# Mutating a nanobody against a PTS EIIA type-4 domain-containing protein

The target is a PTS EIIA type-4 domain-containing protein, or one domain of it: MNFILAGHGNIAIEMKKSIEMIAGEYTNLHAITFQLGEGIETLKDKYLKIISQSTEQPFIIITDIFSGSPYNAAAMLAMQNGNIEVISGLSLPLCLALLHIDYSSINLEETFEQLNDMKADFIKSFSQLSKNIAKHEEF

The starting nanobody, numbered sequentially rather than by an antibody scheme, is: QVQLQESGGGLVQAGGSLRLSCKASGISFSNGLATWYRQAPGKERELVALITSDGDTETVDSVKGRFTISRDNVQNTVYLEMNNLKPEDTAVYYCNAGDIFRGKSYWGQGTQVTVSS

Predicted starting complex, target first:
Amino acid sequence: MNFILAGHGNIAIEMKKSIEMIAGEYTNLHAITFQLGEGIETLKDKYLKIISQSTEQPFIIITDIFSGSPYNAAAMLAMQNGNIEVISGLSLPLCLALLHIDYSSINLEETFEQLNDMKADFIKSFSQLSKNIAKHEEF
Amino acid sequence: QVQLQESGGGLVQAGGSLRLSCKASGISFSNGLATWYRQAPGKERELVALITSDGDTETVDSVKGRFTISRDNVQNTVYLEMNNLKPEDTAVYYCNAGDIFRGKSYWGQGTQVTVSS
């Protein structure tokens, strides 16, 4: 499984660096930029440059904002290629979760179902966690 | 309140044409990805065409050269122009509008397209 991080400005580049601080280097983890003055065609070209390097392996493109330009460019590619999946909501917990899924047992389409079971755990509230523990003491 | 209102469906003979419309209120089609989906009886909903906020378009291979998606920002309306219709195009057609500011998308109620042989 290959991953491309994409988002406005340098967010994807910095996210890749942050992932590598925590979990070490990944040869299958890529990042692209989206700078002021760039458009959908530039984003598609950046994606395709990376994807052309591995014609038989699937890709997950992780973008910052749903329905934003990085997402839309990736969606246009995914329409034409069943080996491309697009997931919005770029974050360190999301990326770490995706990198640690066992893809030998699931296909590309099943990846989001795995995440959907986990996504509630990407955001924690200290005050709400204390309240929830108290309620769950009713074991 | 966000609403999407599809229209232009109906019964047509094979080889005929229809133009579907999706009018939005409460959001702007210029602020997100707009998509047409379709669902035939007993089948999963499938993507047909999309138009980006920048006006770039794509269609699935099965309708390429026959269907065209477009947008009118003044009318706040997205269209699907369907030509050379085939019986396999028979489905309920749904409009979906993404909104970058709310971080979600909205669905219309659907419009029936029936293509007879």

All structures and binding effects here are computed, and it would take experiments to confirm them.

## 1. Gly32Thr, Thr57Leu and Thr59Gln

How is predicted binding affected by combining Gly32Thr in CDR1 with Thr57Leu and Thr59Gln in CDR2? Negatively.

In the starting nanobody, Gly32 grazes the target's Ser67, Thr57 grazes its Met76, and the backbone of Thr59 hydrogen-bonds to its Gln80. The variant cannot be placed on the target with confidence, so there are no new contacts to compare, and no single mutation can take the blame. The starting sequence remains the best design so far.

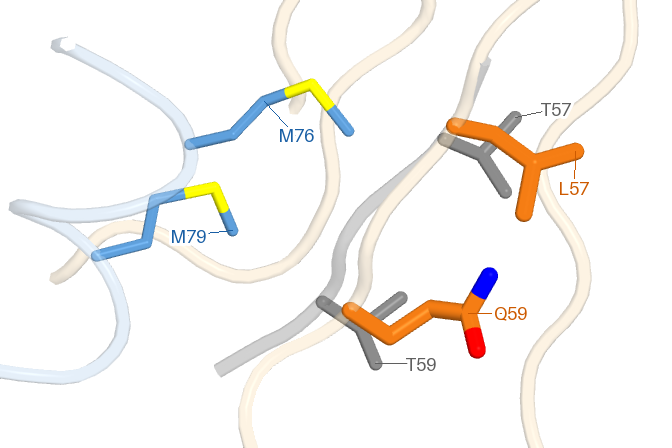
Thr59Gln and Thr57Leu near Met76 and Met79, with old side chains in gray, new ones in orange and target residues in blue. The close-ups each come from a single predicted structure, whose polar contacts are dashed; some don't hold up in repeat predictions, and the text doesn't count them.

## 2. Gly32Leu

Would Gly32Leu alone tighten or loosen the modelled grip on the target? Loosen it.

The light touch on target Ser67 gives way to an uncertain binding arrangement. Both variants that replace this glycine fare worse, which suggests that CDR1 needs either its small size or its unusual backbone freedom. Gly32 stays.

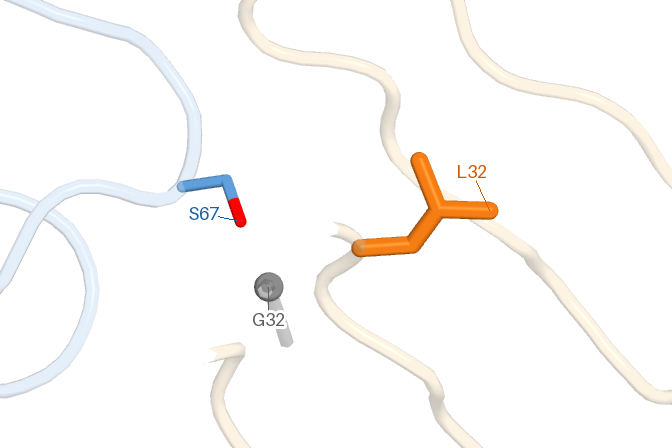
Gly32Leu beside the target's Ser67.

## 3. Asn31Asp, Lys104Arg and Ser105Asp

Are Asn31Asp in CDR1 and Lys104Arg and Ser105Asp in CDR3 together expected to increase affinity for the target? Yes, an increase is expected.

The mutated positions behave much as before: residue 31 has no lasting contact, residue 104 brushes the target's loop residue Phe66, and residue 105 rests against it. Elsewhere, binder Glu58 shifts its packing from target Met76 to Gln80, and binder Asp56 loses its packing on target Ile40.

These contacts do not explain the gain. The added negative charge may matter, but the mutations cannot be credited separately. All three are carried forward.

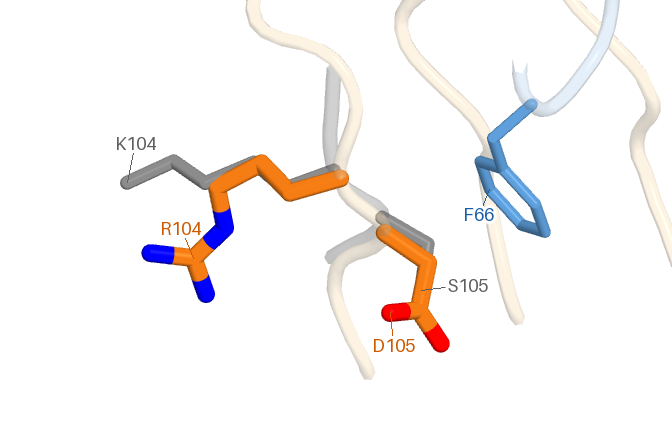
Ser105Asp and Lys104Arg with the target's Phe66.

## 4. Asp54Glu

What does Asp54Glu in CDR2 do to predicted binding? It improves it.

Aspartate only skims the target's Ile40 and Ser69. Glutamate packs against Ile40 and hydrogen-bonds to Ser69. The charge is the same, so the likely advantage is reach: an extra methylene group brings the carboxylate within bonding distance. Binder Asp56 also returns to target Ile40, while binder Thr59 loses its backbone bond to target Gln80. Glu54 joins the best design so far.

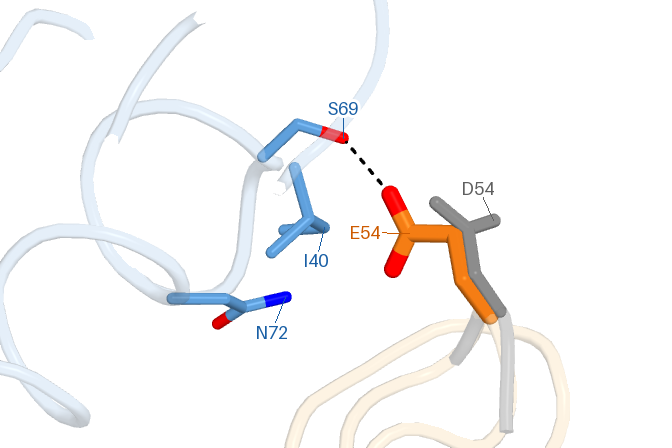
Asp54Glu among the target's Ile40, Ser69 and Asn72.

## 5. Glu54Val

Would Glu54Val, at the same position, be predicted to tighten or loosen the grip? Loosen it.

Valine is short and has no side-chain group that can hydrogen-bond. The bond to target Ser69 disappears, and only a faint contact with Ile40 remains. A hydrophobic side chain might seem a natural partner for isoleucine, but reach and polarity appear to count for more here. Binder Thr59 regains its backbone bond to target Gln80 without making up the loss, and Glu54 is kept.

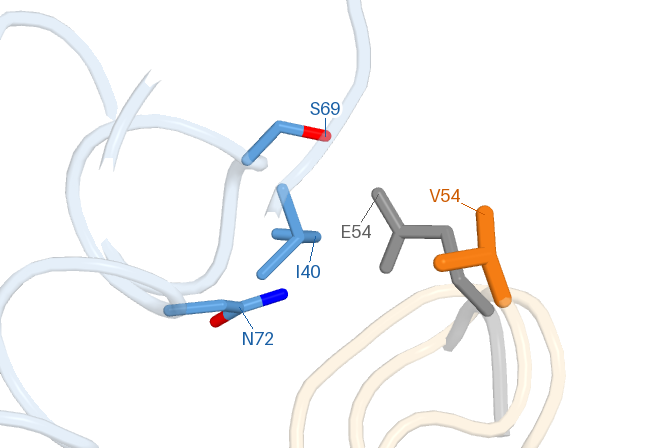
Glu54Val with the target's Ile40, Ser69 and Asn72.

## 6. Asp99Leu

Is Asp99Leu in CDR3 expected to raise the binder's affinity? No; a decrease is expected.

Either residue makes only glancing contact with target Ser67. The variant even gains backbone hydrogen bonds, from binder Gly98 to target Ser67 and from binder Thr59 to target Gln80, so the contacts leave the decline unexplained. Perhaps leucine adds a greasy surface with little to bury it against. Asp99 stays.

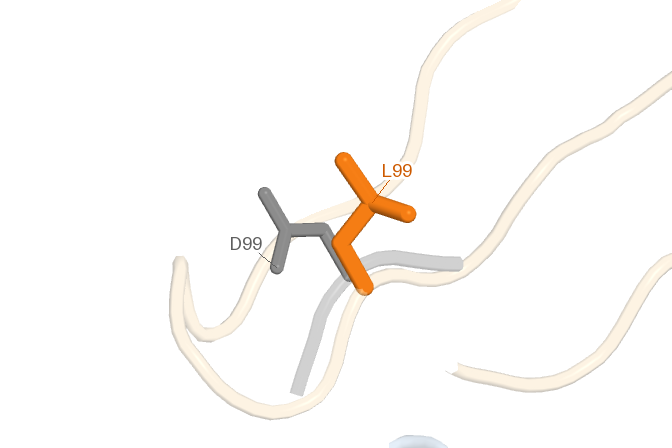
Asp99Leu, with no target residue near enough to be drawn.

## 7. Glu58Tyr

How does computed binding respond to Glu58Tyr in CDR2? Very negatively.

Glu58 lies against Met79 and Gln80 on a target helix and hydrogen-bonds to Gln80. With tyrosine, no dependable model of the complex emerges. Its large, rigid ring may not fit where the flexible glutamate lies along the helix. The mutation is dropped.

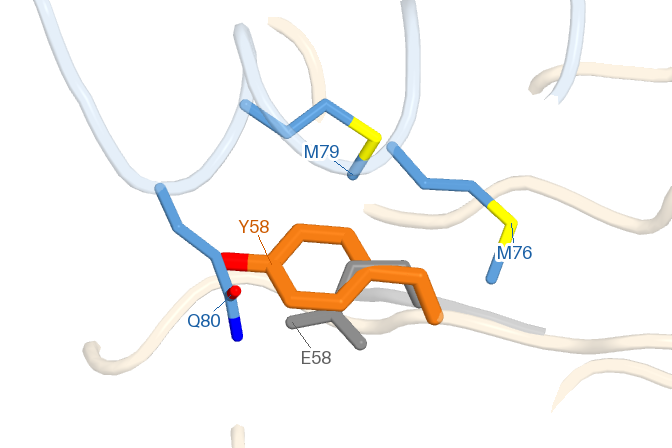
Glu58Tyr by the target's Met76, Met79 and Gln80.

## 8. Leu33Ile, Glu58His and Thr59Glu

Would Leu33Ile in CDR1, with Glu58His and Thr59Glu in CDR2, strengthen or weaken the predicted hold? Weaken it.

Leu33 nestles against the target's Tyr71 and Asn72. Isoleucine, which branches closer to the backbone, loses that packing but keeps the backbone hydrogen bond to target Ser67. His58 preserves glutamate's contacts with target Met79 and Gln80, while Glu59 gives up threonine's slight touch on Met79. Nearby, binder Ser53 and Glu54 gain hydrogen bonds to target Asn72, and Glu54 stops packing on target Ile40.

The lost packing is a plausible cause, though this variant isolates none of its mutations. None is kept.

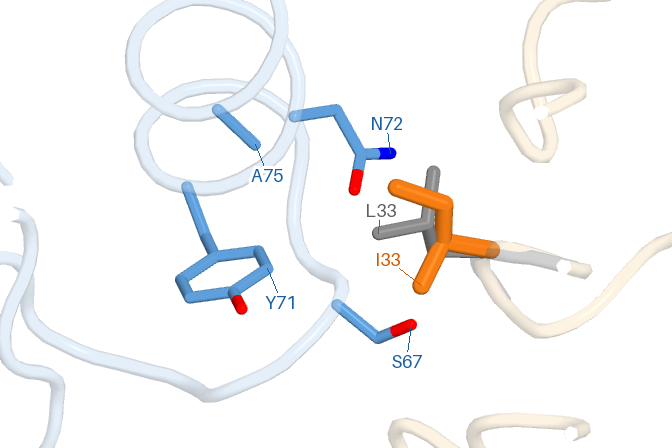
Leu33Ile with the target's Ser67, Tyr71, Asn72 and Ala75.

## 9. Asp56Ala

Should we expect higher affinity from Asp56Ala in CDR2? No; essentially no change is expected.

Asp56 packs against target Ile40 and Met76, but also sits near the target's Glu41, another negative charge. Alanine removes that repulsion and keeps the Met76 contact while giving up Ile40. Binder Thr59 regains its backbone bond to target Gln80. The gains and losses may simply cancel, and the best design so far keeps Asp56.

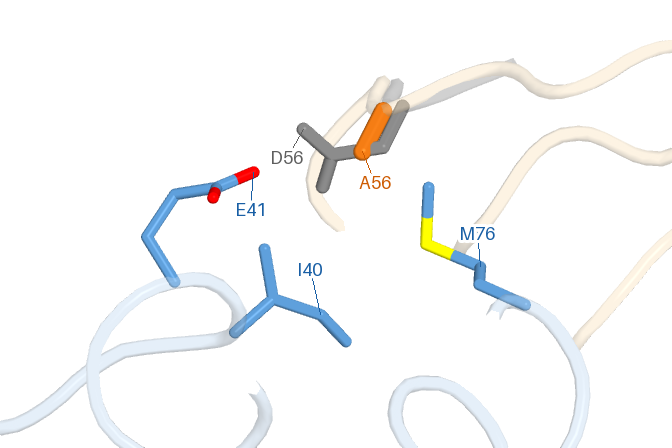
Asp56Ala near the target's Ile40, Glu41 and Met76.

## 10. Asp105Lys

How is modelled binding affected by Asp105Lys in CDR3? Negatively, and by a wide margin.

Asp105 rests against target Phe66, whereas the lysine variant finds no convincing position on the target. Serine and aspartate both make this contact, so the trouble could be lysine's length, its positive charge or both. Phe66 is uncharged, and no lost salt bridge accounts for the drop. Asp105 is retained.

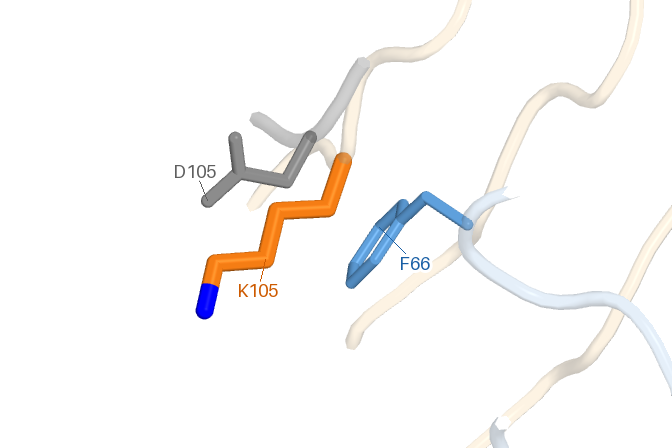
Asp105Lys next to the target's Phe66.

## 11. Asp31Asn, Glu54Asp and Arg104Ala

Would the reversions Asp31Asn and Glu54Asp, together with Arg104Ala in CDR3, tighten or loosen the computed grip? Loosen it.

Residue 31 still has no stable partner, and residue 104 still just brushes target Phe66. Asp54 packs against target Ile40 but lacks the hydrogen bond to Ser69. Binder Asp56 loses its hold on target Ile40, and binder Thr59 recovers its backbone bond to target Gln80.

The result fits variants 4 and 5 in favoring glutamate's reach to Ser69, although the other two mutations may contribute. All three are set aside.

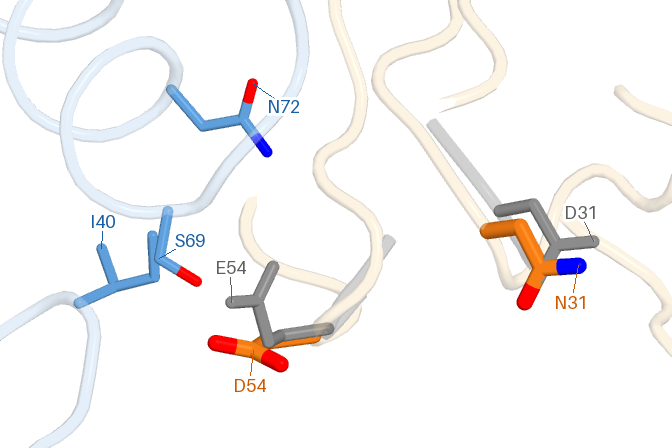
Glu54Asp and Asp31Asn, shown with the target's Ile40, Ser69 and Asn72.

## 12. Leu50Phe, Thr59Leu and Gly98Tyr

Are Leu50Phe and Thr59Leu in CDR2, plus Gly98Tyr in CDR3, expected to increase affinity? No; it is expected to fall.

Each new side chain touches more of the target. Phe50 adds target Met76 to leucine's contacts with Ala75 and Met79. Leu59 skims target Gln80 as well as Met79, and Tyr98 presses against target Phe66 and Ser67, which glycine hardly reaches.

However, binder Leu33 loses its packing on target Tyr71 and Asn72, as does binder Glu54 on target Ile40. The added bulk may prop the neighboring surfaces apart, though which mutation is responsible is unclear. The best design so far is unchanged.

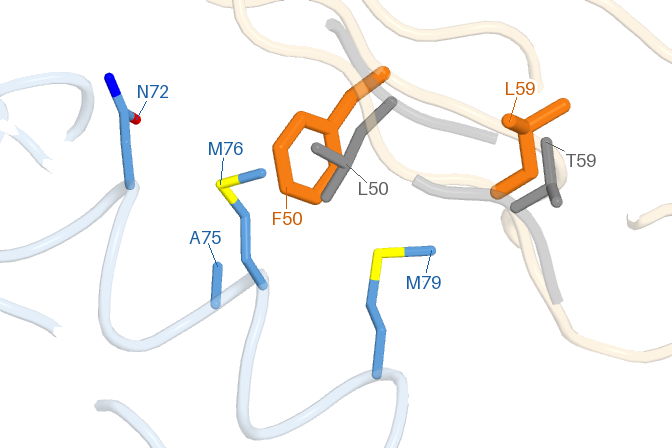
Leu50Phe and Thr59Leu with the target's Asn72, Ala75, Met76 and Met79.

## 13. Gly98Arg

What effect does Gly98Arg in CDR3 have on predicted binding? A strongly negative one.

Gly98 lies just within reach of the target's Phe66 and Ser67, and the arginine variant cannot be reliably positioned. A long, charged side chain may be hard to accommodate beside this loop. Together with the variant containing Tyr98, this hints that space is limited, and glycine stays.

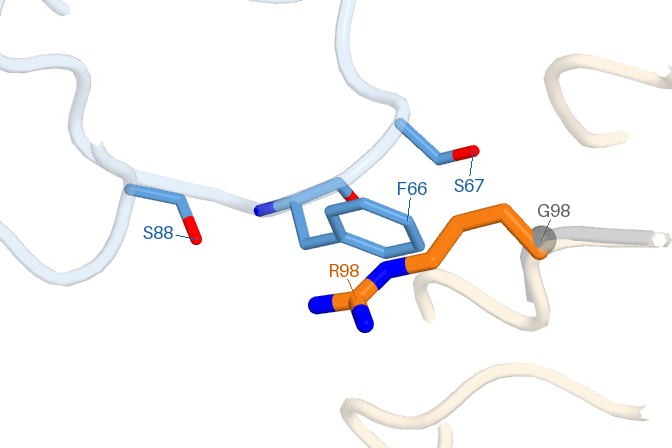
Gly98Arg, laid onto the earlier design's pose, with the target's Phe66, Ser67 and Ser88.

## 14. Thr59Asn

Would Thr59Asn in CDR2 tighten or loosen the predicted grip? Neither, likely.

Threonine lightly touches target Met79, while asparagine makes a backbone hydrogen bond to target Gln80. That bond needs no particular side chain, and it comes and goes in other variants with threonine in place. It seems to add little by itself, and Thr59 is kept.

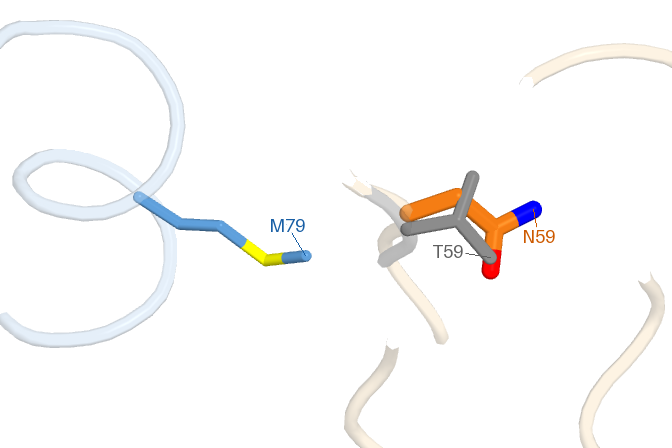
Thr59Asn beside the target's Met79.

## 15. Leu33Asn

Is Leu33Asn in CDR1 expected to increase the nanobody's affinity for the target? Yes, an increase is expected.

Asparagine keeps leucine's backbone bond to target Ser67 and its packing on Asn72. It gives up target Tyr71, but now packs against Ser67 and adds hydrogen bonds to Ser67 and Asn72. Its amide, shaped much like leucine's forked tip, can both donate and accept hydrogen bonds, which probably suits these polar partners.

Elsewhere, binder Thr52 settles against target Ile40, binder Ile100 meets target Ser67, and binder Thr59 regains its backbone bond to target Gln80. Binder Glu54 loses its packing on Ile40, and binder Glu58 its hydrogen bond to Gln80. Asn33 is carried forward.

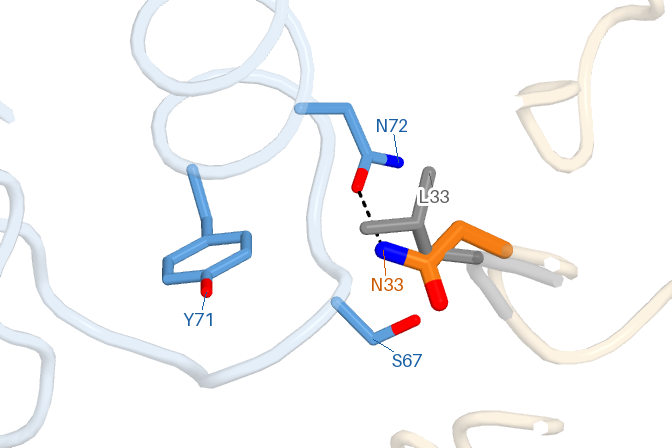
Leu33Asn among the target's Ser67, Tyr71 and Asn72.

## The best design overall

Variant 15 combines Asn31Asp, Leu33Asn, Asp54Glu, Lys104Arg and Ser105Asp. It is predicted to bind far better than the starting nanobody, with moderate confidence in the modelled interface.

Its sequence is: QVQLQESGGGLVQAGGSLRLSCKASGISFSDGNATWYRQAPGKERELVALITSEGDTETVDSVKGRFTISRDNVQNTVYLEMNNLKPEDTAVYYCNAGDIFRGRDYWGQGTQVTVSS

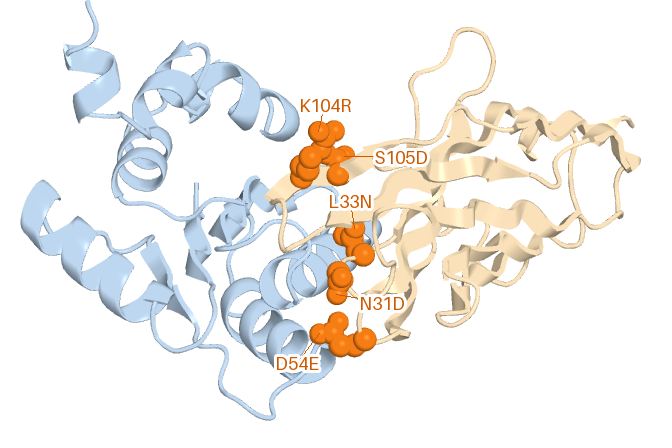
The whole final complex, with the target in pale blue, the binder in pale orange and side chains that differ from the start as orange spheres.

## What this target wants from a binder

The predictions most clearly favor polar side chains of suitable length: asparagine at binder position 33 to bond with target Ser67 and Asn72, and glutamate at 54 to reach target Ser69. Each improves predicted binding as a single mutation.

Packing surrounds these bonds. Binder Leu47 and Leu50 provide hydrophobic cover for target Met79, and the flexible Glu58 lies along target Met76, Met79 and Gln80. Binder Thr52 meets target Ile40 and Asn72, while Ile100 and a short side chain at 105 hold the target loop from Ile65 to Ser67. Binder positions 56 and 59 appear more forgiving, accepting alanine and asparagine respectively.

The predictions favor keeping the binder's Gly32, Gly98 and Asp99, and avoiding a shorter side chain at 54, tyrosine at 58 and lysine at 105. They also discourage adding bulk just to make contacts, since a gain at one position can come with lost packing at another.